Side-chain edits to an antibody Fv modelled against a DOMON-like protein

The starting design was an antibody Fv of 229 residues, seated on a largely loop-built surface of a DOMON-like domain-containing protein from Sphingomonadales. All structures and binding effects described here, however plausible, were computed rather than measured.

Target sequence: MAVLGINVTLVEDDNDRLLLRWRVDGGSALSLPAYSGSGRAEELWTTTCFEMFVQGDDRAYVEYNFSPSQRWAAYRFPTYRDGRSDEGLSDPPVIDHQQGDRFFVMTVKLPRPVDENLRIGLSAVIEEEGGVKSYWALAHPDGEPDFHDPACFIAALPAPVRS

Starting design: VH: EVQLQQSGGELAKPGASVKMSCKSSGYTFTDYAMHWAKQAAGAGLEWIGYIYPFNGAIAYNAAFKGKATLAADKSSSTAYMAAAALTSEDSAVYYCARSDDGALAYWGQGTTLTVSS VL: DVLMTQAPLTLPVSLGDQASISCRSSQALLYRNDPAKLEWYLQKPGQSPALLIYKASNRFSGVPDRFSGSGSGTDFTLKISRVEAEDLGVYYCFQSERVPYTFGGGTKLEIK

Backbone model:
């Protein structure tokens, strides 16, 4: 396993958009799914995939999956792991990435899902050459990985303020 | 002792509307989704939709959009399904069921709707 | 939408026989490493449906161990190791993986 660490920066754009930047240290051996046209796709988590879980004022949350292939998915859950449905976005996410000798960077820009204070979980599924998979998150619950657990939503982004 | 008690049978004329109820007890009403299903005589089950009483989130089967309306009253722990513009094809038994992580573990006894032809 | 197709539509058996009912989904019921959200229900004549199996293979409380579920992806099976009279009725598979949730068409288990 060549990956040494993953960092993510989360900011809010002036136009009510979120901007995320993942940086993977030791990412030269990442298995990167090839560009296959931008748009929604399923089962992106079967290989390298960067993820965001966004919860507003109630227990409902949205899971986002972002692929280096420029494919994405968004799912709404009315409560923990239940009632999954496709989440519509006003504009599709814009996904870009760069791979260097020792790092991989991916940026994602997307509409803010709600105008509330956000609690955010950030995670990644990492696949490396040889099919080695690892699971990374800001927080893990005790026991097995569970990125849907609200205890993992430890990042915060306050409600937007008009400029 | 989760219990779902559905309202009594309904007899309706074509073009009318009905509203049936599903009163729950034995659990915290707002913690679980309530689902509805239709079963016409001699037919299989059709999923109508669900409602989450906590936040009012609703999903419908496309076949029932515009026909069925789901609601929940937190204060009475009661879920409702209304059906409008009734035809004889709406004659069926209607069930409510509470999900537990997607599985419909508890079902009401059913409400029979008969729409005269 | 995920279409659920059951086979057979009618399954005549003698008491004591093994019975096997298949359910196929038009899309894989996959979400990460989670068990498939595939359920089996039995509806006896004149009764509400009752949950038998959840997450493809877990028996619900009080369900006899002669019932077993298996399968993954698009192909799922319910087996009854030794059919008893109280097992007669209509069996439905149901996916709760993706909205809209969908039932299979049903399999009637009957004597003969």

Numbering is sequential along each chain and follows no antibody scheme. Binder residues carry the prefix VH or VL, and residues without a prefix belong to the target.

Both chains gathered around the target loop running from P78 to D86. VH Y50 and VH Y52 lay against P78, VL K37 and VL Y101 hydrogen-bonded to the loop's backbone, and VL V99 paired its main chain with that of R84. To one side, VH D31 formed a salt bridge with R59. Elsewhere, VL R32 rested on W45 and paired its charge with E51 and E63.

The first design combined VH Y52V, VH N55Q and VL D34Y. In CDR-H2, the tyrosine had covered P78 and T79 and hydrogen-bonded to D82 and the G83 backbone, while the asparagine had only grazed the target. The CDR-L1 aspartate had formed a salt bridge with R81. Predicted affinity was improved, and this design became the template, the base for further edits. The valine still met P78 and T79, the longer glutamine reached D58 and bonded to the P78 backbone, and the new tyrosine lay against R81 and bonded to the F147 backbone. D82 found new partners in VH H35 and VH S99, perhaps because removing the ring let the loop settle differently. No single edit could be credited.

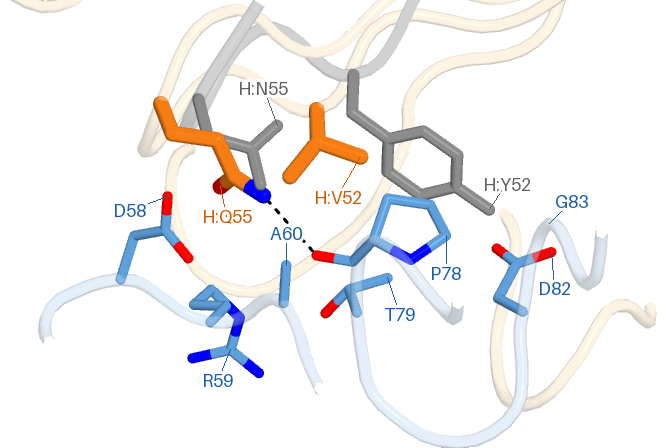
VH Y52V and VH N55Q near D58, P78, T79 and D82, with old side chains in gray, new ones in orange and target residues in blue. Here and below, any dashes link polar atoms that lie close in one sampled model; only those that persist from model to model count as bonds in the text.

The second design carried VH D31Y, VH F54V and VL Y34F. The aspartate had paired with R59, the phenylalanine had covered D58 and R59, and the tyrosine had contacted R81 and F147. Applied to the template, these edits yielded a far looser predicted binder and were dropped. The complex could not be modelled with confidence. Removing both a charge and an aromatic face beside R59 was one plausible cause.

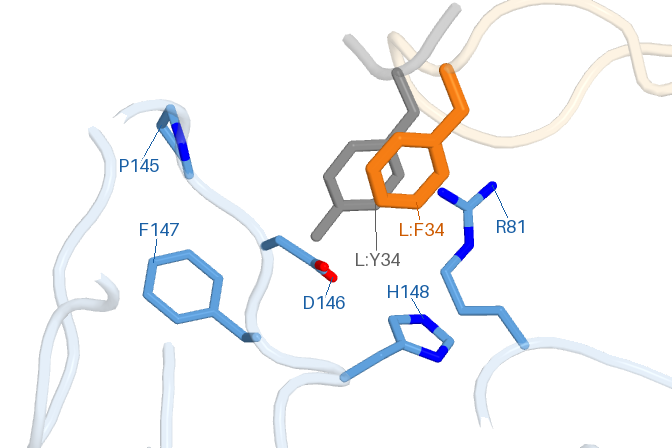
VL Y34F with R81, F147 and H148.

The third design introduced VL E97Y and VL R98Q in CDR-L3, where the glutamate had formed a salt bridge with R84 and the arginine had only brushed R84 and D86. The target was predicted to find this Fv a tighter partner, and both edits entered the template. Each new side chain lay against R84, with hydrogen bonds from the tyrosine's backbone and from the glutamine. Added packing and the removal of a positive charge near R84 may together have outweighed the lost salt bridge.

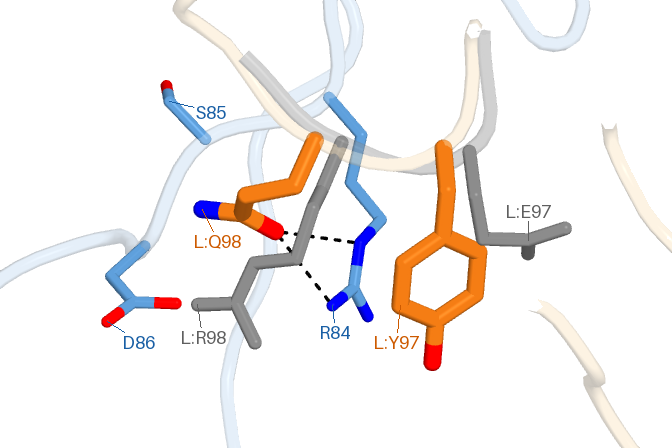
VL E97Y and VL R98Q with R84, S85 and D86.

The fourth design made the edit VH V52A, shortening a side chain that had rested on P78 and T79. The effect was a looser modelled hold on the target, so valine stayed. Alanine scarcely reached either residue, suggesting that the valine's methyl groups supplied useful nonpolar contact with the proline ring and the threonine.

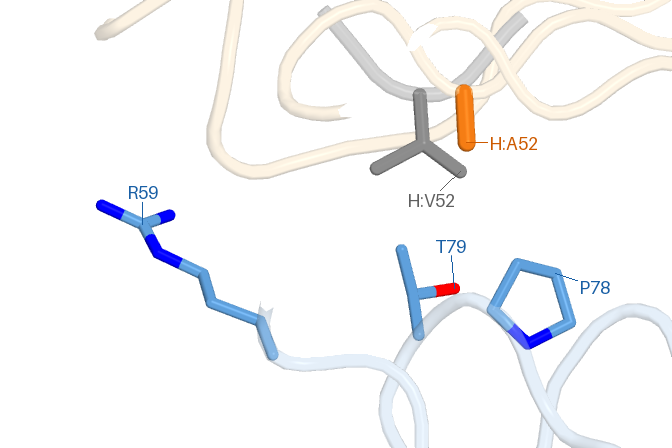
VH V52A with R59, P78 and T79.

The fifth design combined VL L30N, VL K37R and VL Q98L. The leucine had skimmed W45, the lysine had bonded to the R81 backbone, and the glutamine had bonded to R84. Compared with the template, the set produced far looser predicted binding and was discarded. The asparagine remained marginal, the arginine kept the backbone bond but placed its charge close to R81, and the new leucine met R84 and S85 without a hydrogen bond. Both repulsion and the missing bond could have contributed.

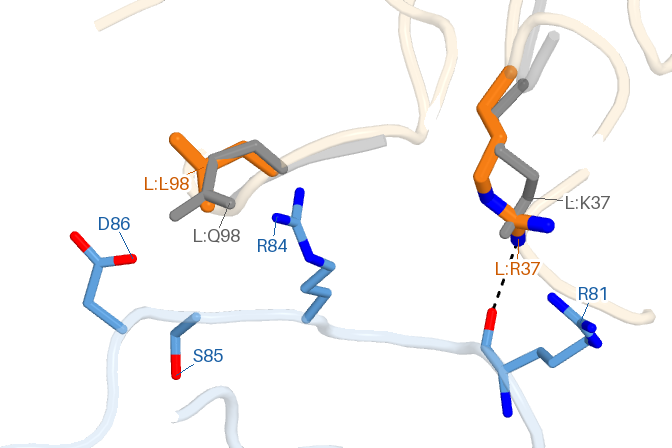
VL K37R and VL Q98L with R81, R84, S85 and D86.

The sixth design carried VH H35R, VH F54L and VH S99L. The histidine and serine had hydrogen-bonded to D82, and the phenylalanine had lain over D58 and R59. Predicted affinity was severely compromised, and the template stood. No reliable placement emerged. Although arginine complements aspartate in charge, the larger side chains may have crowded D82, an effect that could not be separated from the loss of the phenyl ring.

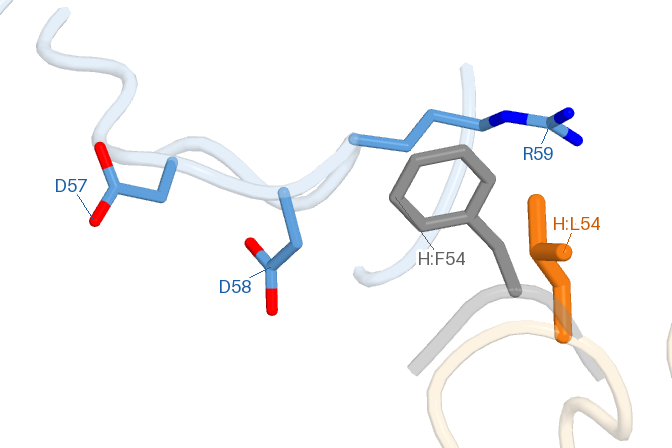
VH F54L with D57, D58 and R59.

The seventh design introduced VH A105I at a CDR-H3 position with no consistent target contact. It yielded a predicted binder about equivalent to the template and was not retained. Isoleucine likewise made no lasting contact, which probably explained the indifference. The bond from VH H35 to D82 disappeared without evident cost.

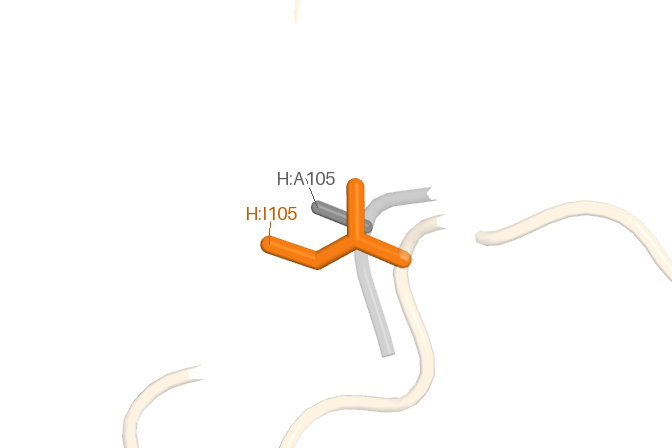
VH A105I, with no target residue near enough to be drawn.

The eighth design comprised VH F54W, VL Y34W and VL Y97W. The phenylalanine had contacted D58 and R59, and the tyrosines R81 and R84, respectively. The target was predicted to find this a far looser partner, and the edits were set aside. VH W54 traded D58 for T79, VL W34 spread over F77, R81 and H148, and VL W97 stayed on R84 without the backbone hydrogen bond. New polar contacts appeared in CDR-L1, but other VH contacts with R59, T79 and D82 were lost, suggesting that the added bulk shifted the fit.

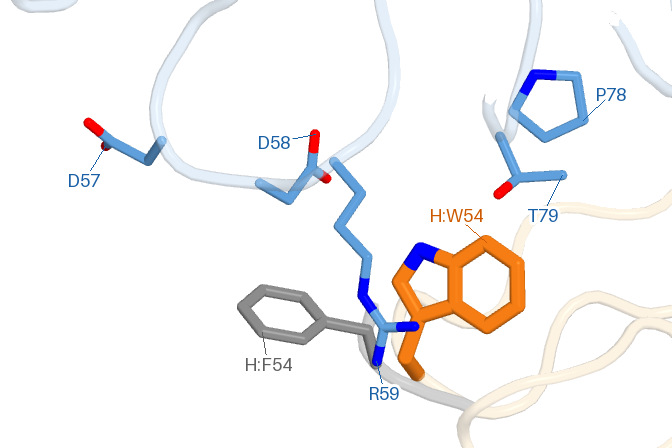
VH F54W with D58, R59, P78 and T79.

The ninth design made the edit VH S99G in CDR-H3, where serine had hydrogen-bonded to D82. The modelled hold on the target tightened, and glycine joined the template. It hardly touched D82, while VL Y97 gained a hydrogen bond to R84. The local contacts did not explain the gain, though extra room or backbone freedom may have helped the target loop seat.

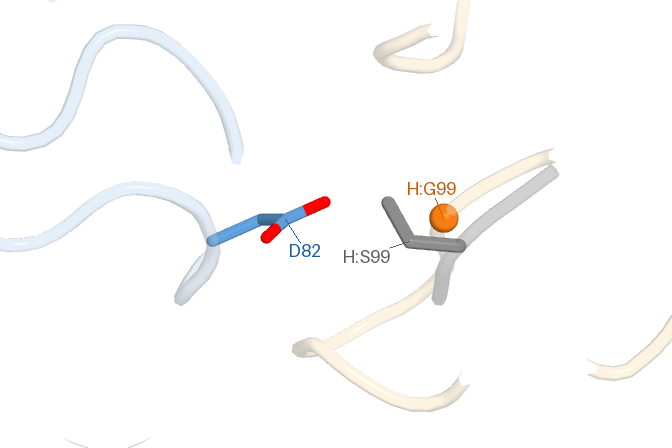
VH S99G with D82.

The tenth design tested VL Q98L alone, replacing a glutamine that by then bonded to both R84 and D86. Relative to the template, it produced looser computed binding, and glutamine was kept. Leucine made only glancing contact, and VL Y97 lost its bond to R84. This charged patch appeared to prefer an amide, which can both donate and accept hydrogen bonds, to a hydrocarbon of similar size.

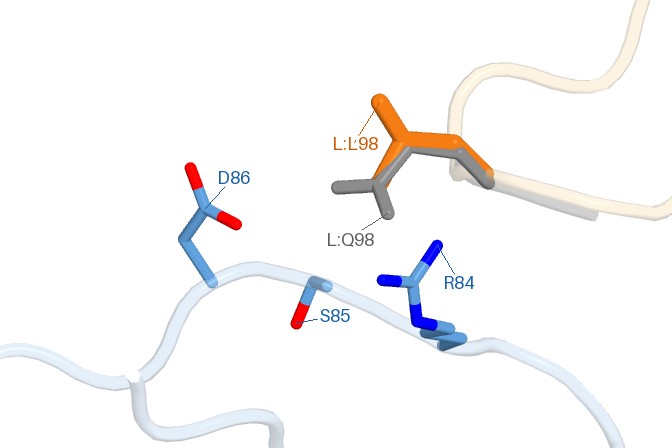
VL Q98L with R84, S85 and D86.

The eleventh design paired VH V52S with VH F54Y. The valine had sat against P78 and T79, and the phenylalanine against D58 and R59. Predicted affinity fell sharply, and neither edit was kept. Tyrosine preserved the ring's contacts, but serine scarcely met the loop, and hydrogen bonds from VH D31 to R59 and from VH Q55 to P78 vanished. As with alanine, lost packing at VH position 52 was a likely factor, although the tyrosine could have added to the penalty.

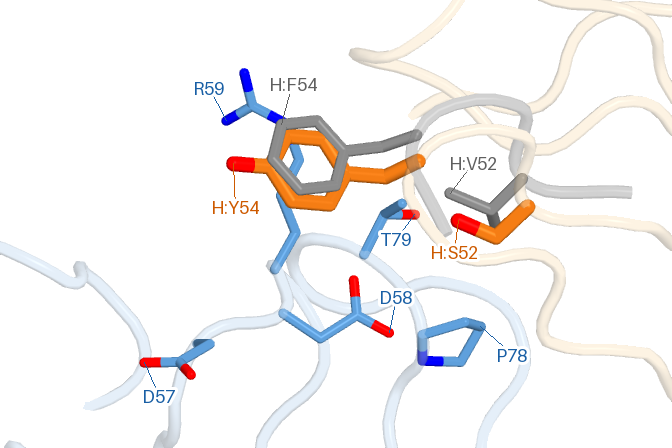
VH V52S and VH F54Y with D58, R59, P78 and T79.

The twelfth design introduced VL V99N, where valine had nestled against G83 and R84 and made a main-chain hydrogen bond with the latter. The edit yielded a much looser predicted binder and was rejected. No dependable model of the complex resulted. Asparagine could in principle make the same backbone bond, so valine's branched, nonpolar side chain probably mattered for holding the chains in register.

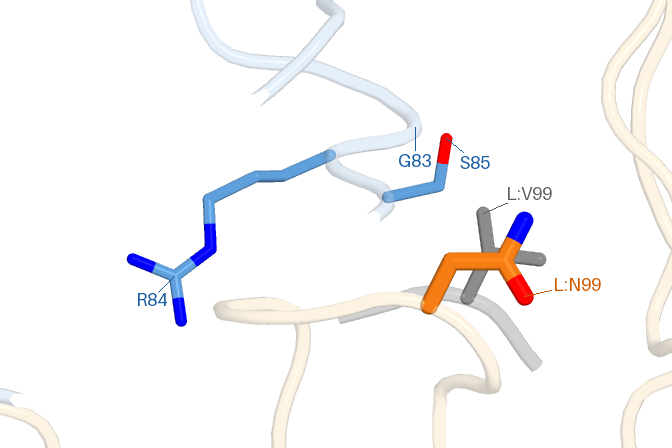
VL V99N with G83, R84 and S85.

The thirteenth design carried VL Y101F, at a tyrosine that had bonded to D82 and the G83 backbone. With this edit, the target was expected to find the Fv a looser partner, so tyrosine remained. Phenylalanine touched G83 but had no hydroxyl to offer. A new bond from VH Y50 to the G83 backbone apparently did not compensate.

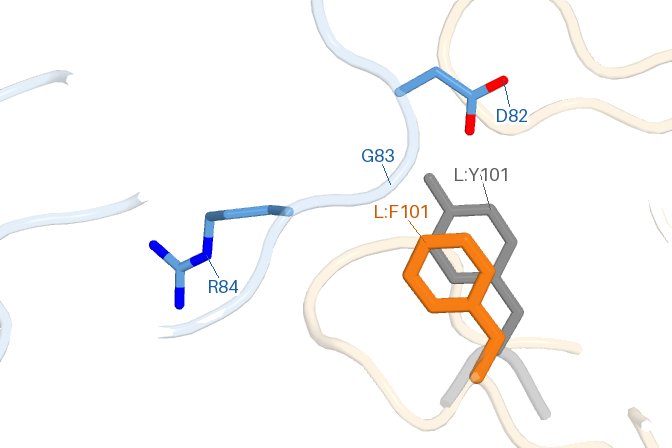
VL Y101F with D82, G83 and R84.

The fourteenth design restored a starting residue through VL Y34D. In the template, the tyrosine had bonded to the F147 backbone and leaned on H148. The predicted hold was neither appreciably tighter nor looser, and the template was unchanged. Aspartate regained its salt bridge with R81, seemingly an even trade. This hinted that the first design had owed more to its VH edits, although the surroundings had since changed.

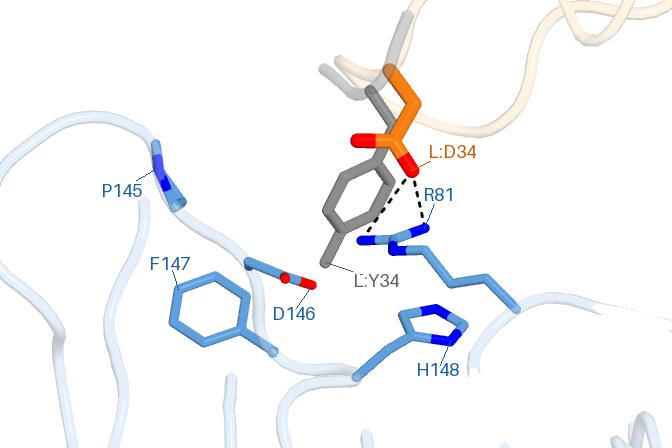
VL Y34D with R81, F147 and H148.

The fifteenth design introduced VL Y31Q in CDR-L1, where tyrosine had lain against W45 and hydrogen-bonded to E63 and N65. Compared with the template, it produced tighter predicted binding and was adopted. Glutamine only grazed W45 and R81, but neighbouring VL L30 now settled onto E43 and W45. Removing the ring may have let the binder loop sit more comfortably, since the glutamine's own contacts offered no explanation.

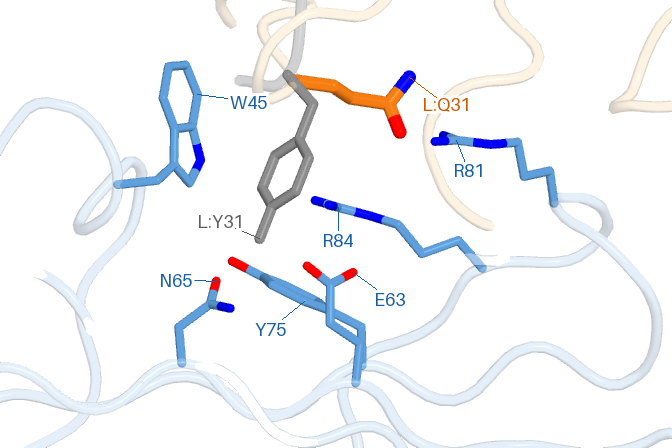
VL Y31Q with W45, E63, N65 and R81.

The sixteenth design made the edit VL V99W, enlarging the valine that had fitted against G83 and R84. Predicted affinity was heavily compromised, and valine was retained. The Fv could not be placed confidently, plausibly because an indole had no room where the backbones approached so closely.

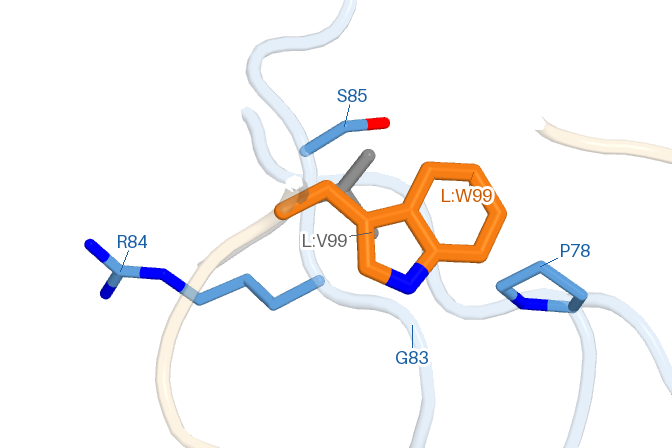
VL V99W with P78, G83, R84 and S85.

The best design overall was the fifteenth, which had a confidently modelled interface and was predicted to bind far better than the start. It carried VH Y52V, VH N55Q, VH S99G, VL Y31Q, VL D34Y, VL E97Y and VL R98Q.

Final design: VH: EVQLQQSGGELAKPGASVKMSCKSSGYTFTDYAMHWAKQAAGAGLEWIGYIVPFQGAIAYNAAFKGKATLAADKSSSTAYMAAAALTSEDSAVYYCARGDDGALAYWGQGTTLTVSS VL: DVLMTQAPLTLPVSLGDQASISCRSSQALLQRNYPAKLEWYLQKPGQSPALLIYKASNRFSGVPDRFSGSGSGTDFTLKISRVEAEDLGVYYCFQSYQVPYTFGGGTKLEIK

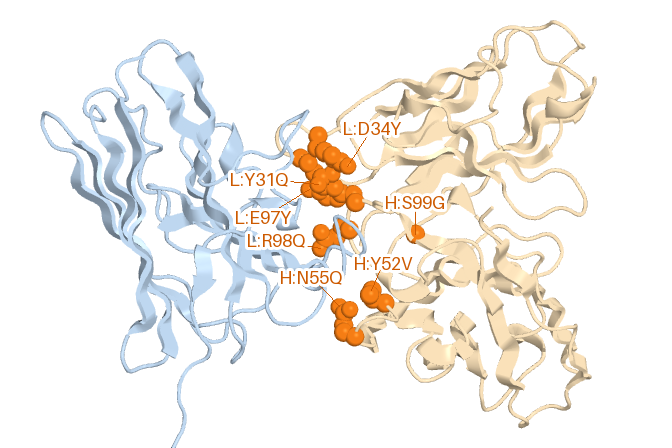
The whole final complex, with the target in pale blue, the binder in pale orange and side chains that differ from the start as orange spheres.

The predictions favored a binder fitted closely to the loop from P78 to D86. Compact, branched hydrophobes suited VH position 52, against P78 and T79, and VL position 99, against G83 and R84. Neutral hydrogen-bonding groups suited the loop's charged residues, with the VL Y101 hydroxyl at D82, VL Y97 at R84, and VL Q98 spanning R84 and D86. On the flanks, the best design kept VH D31 and VH F54 at R59, VL K37 at the R81 backbone and VL R32 at W45 and E51, although none was tested alone. Smaller residues were preferred at VH position 99 and VL position 31, even at the cost of hydrogen bonds, whereas VL position 34 accepted tyrosine or aspartate. The predictions argued against shrinking VH V52, making VL V99 polar or bulky, and stripping the polar groups from VL Q98 or VL Y101. Less certainly, because the edits came in groups, they also disfavored bulk around D82, arginine beside R81 and the replacement of several aromatic residues with tryptophan.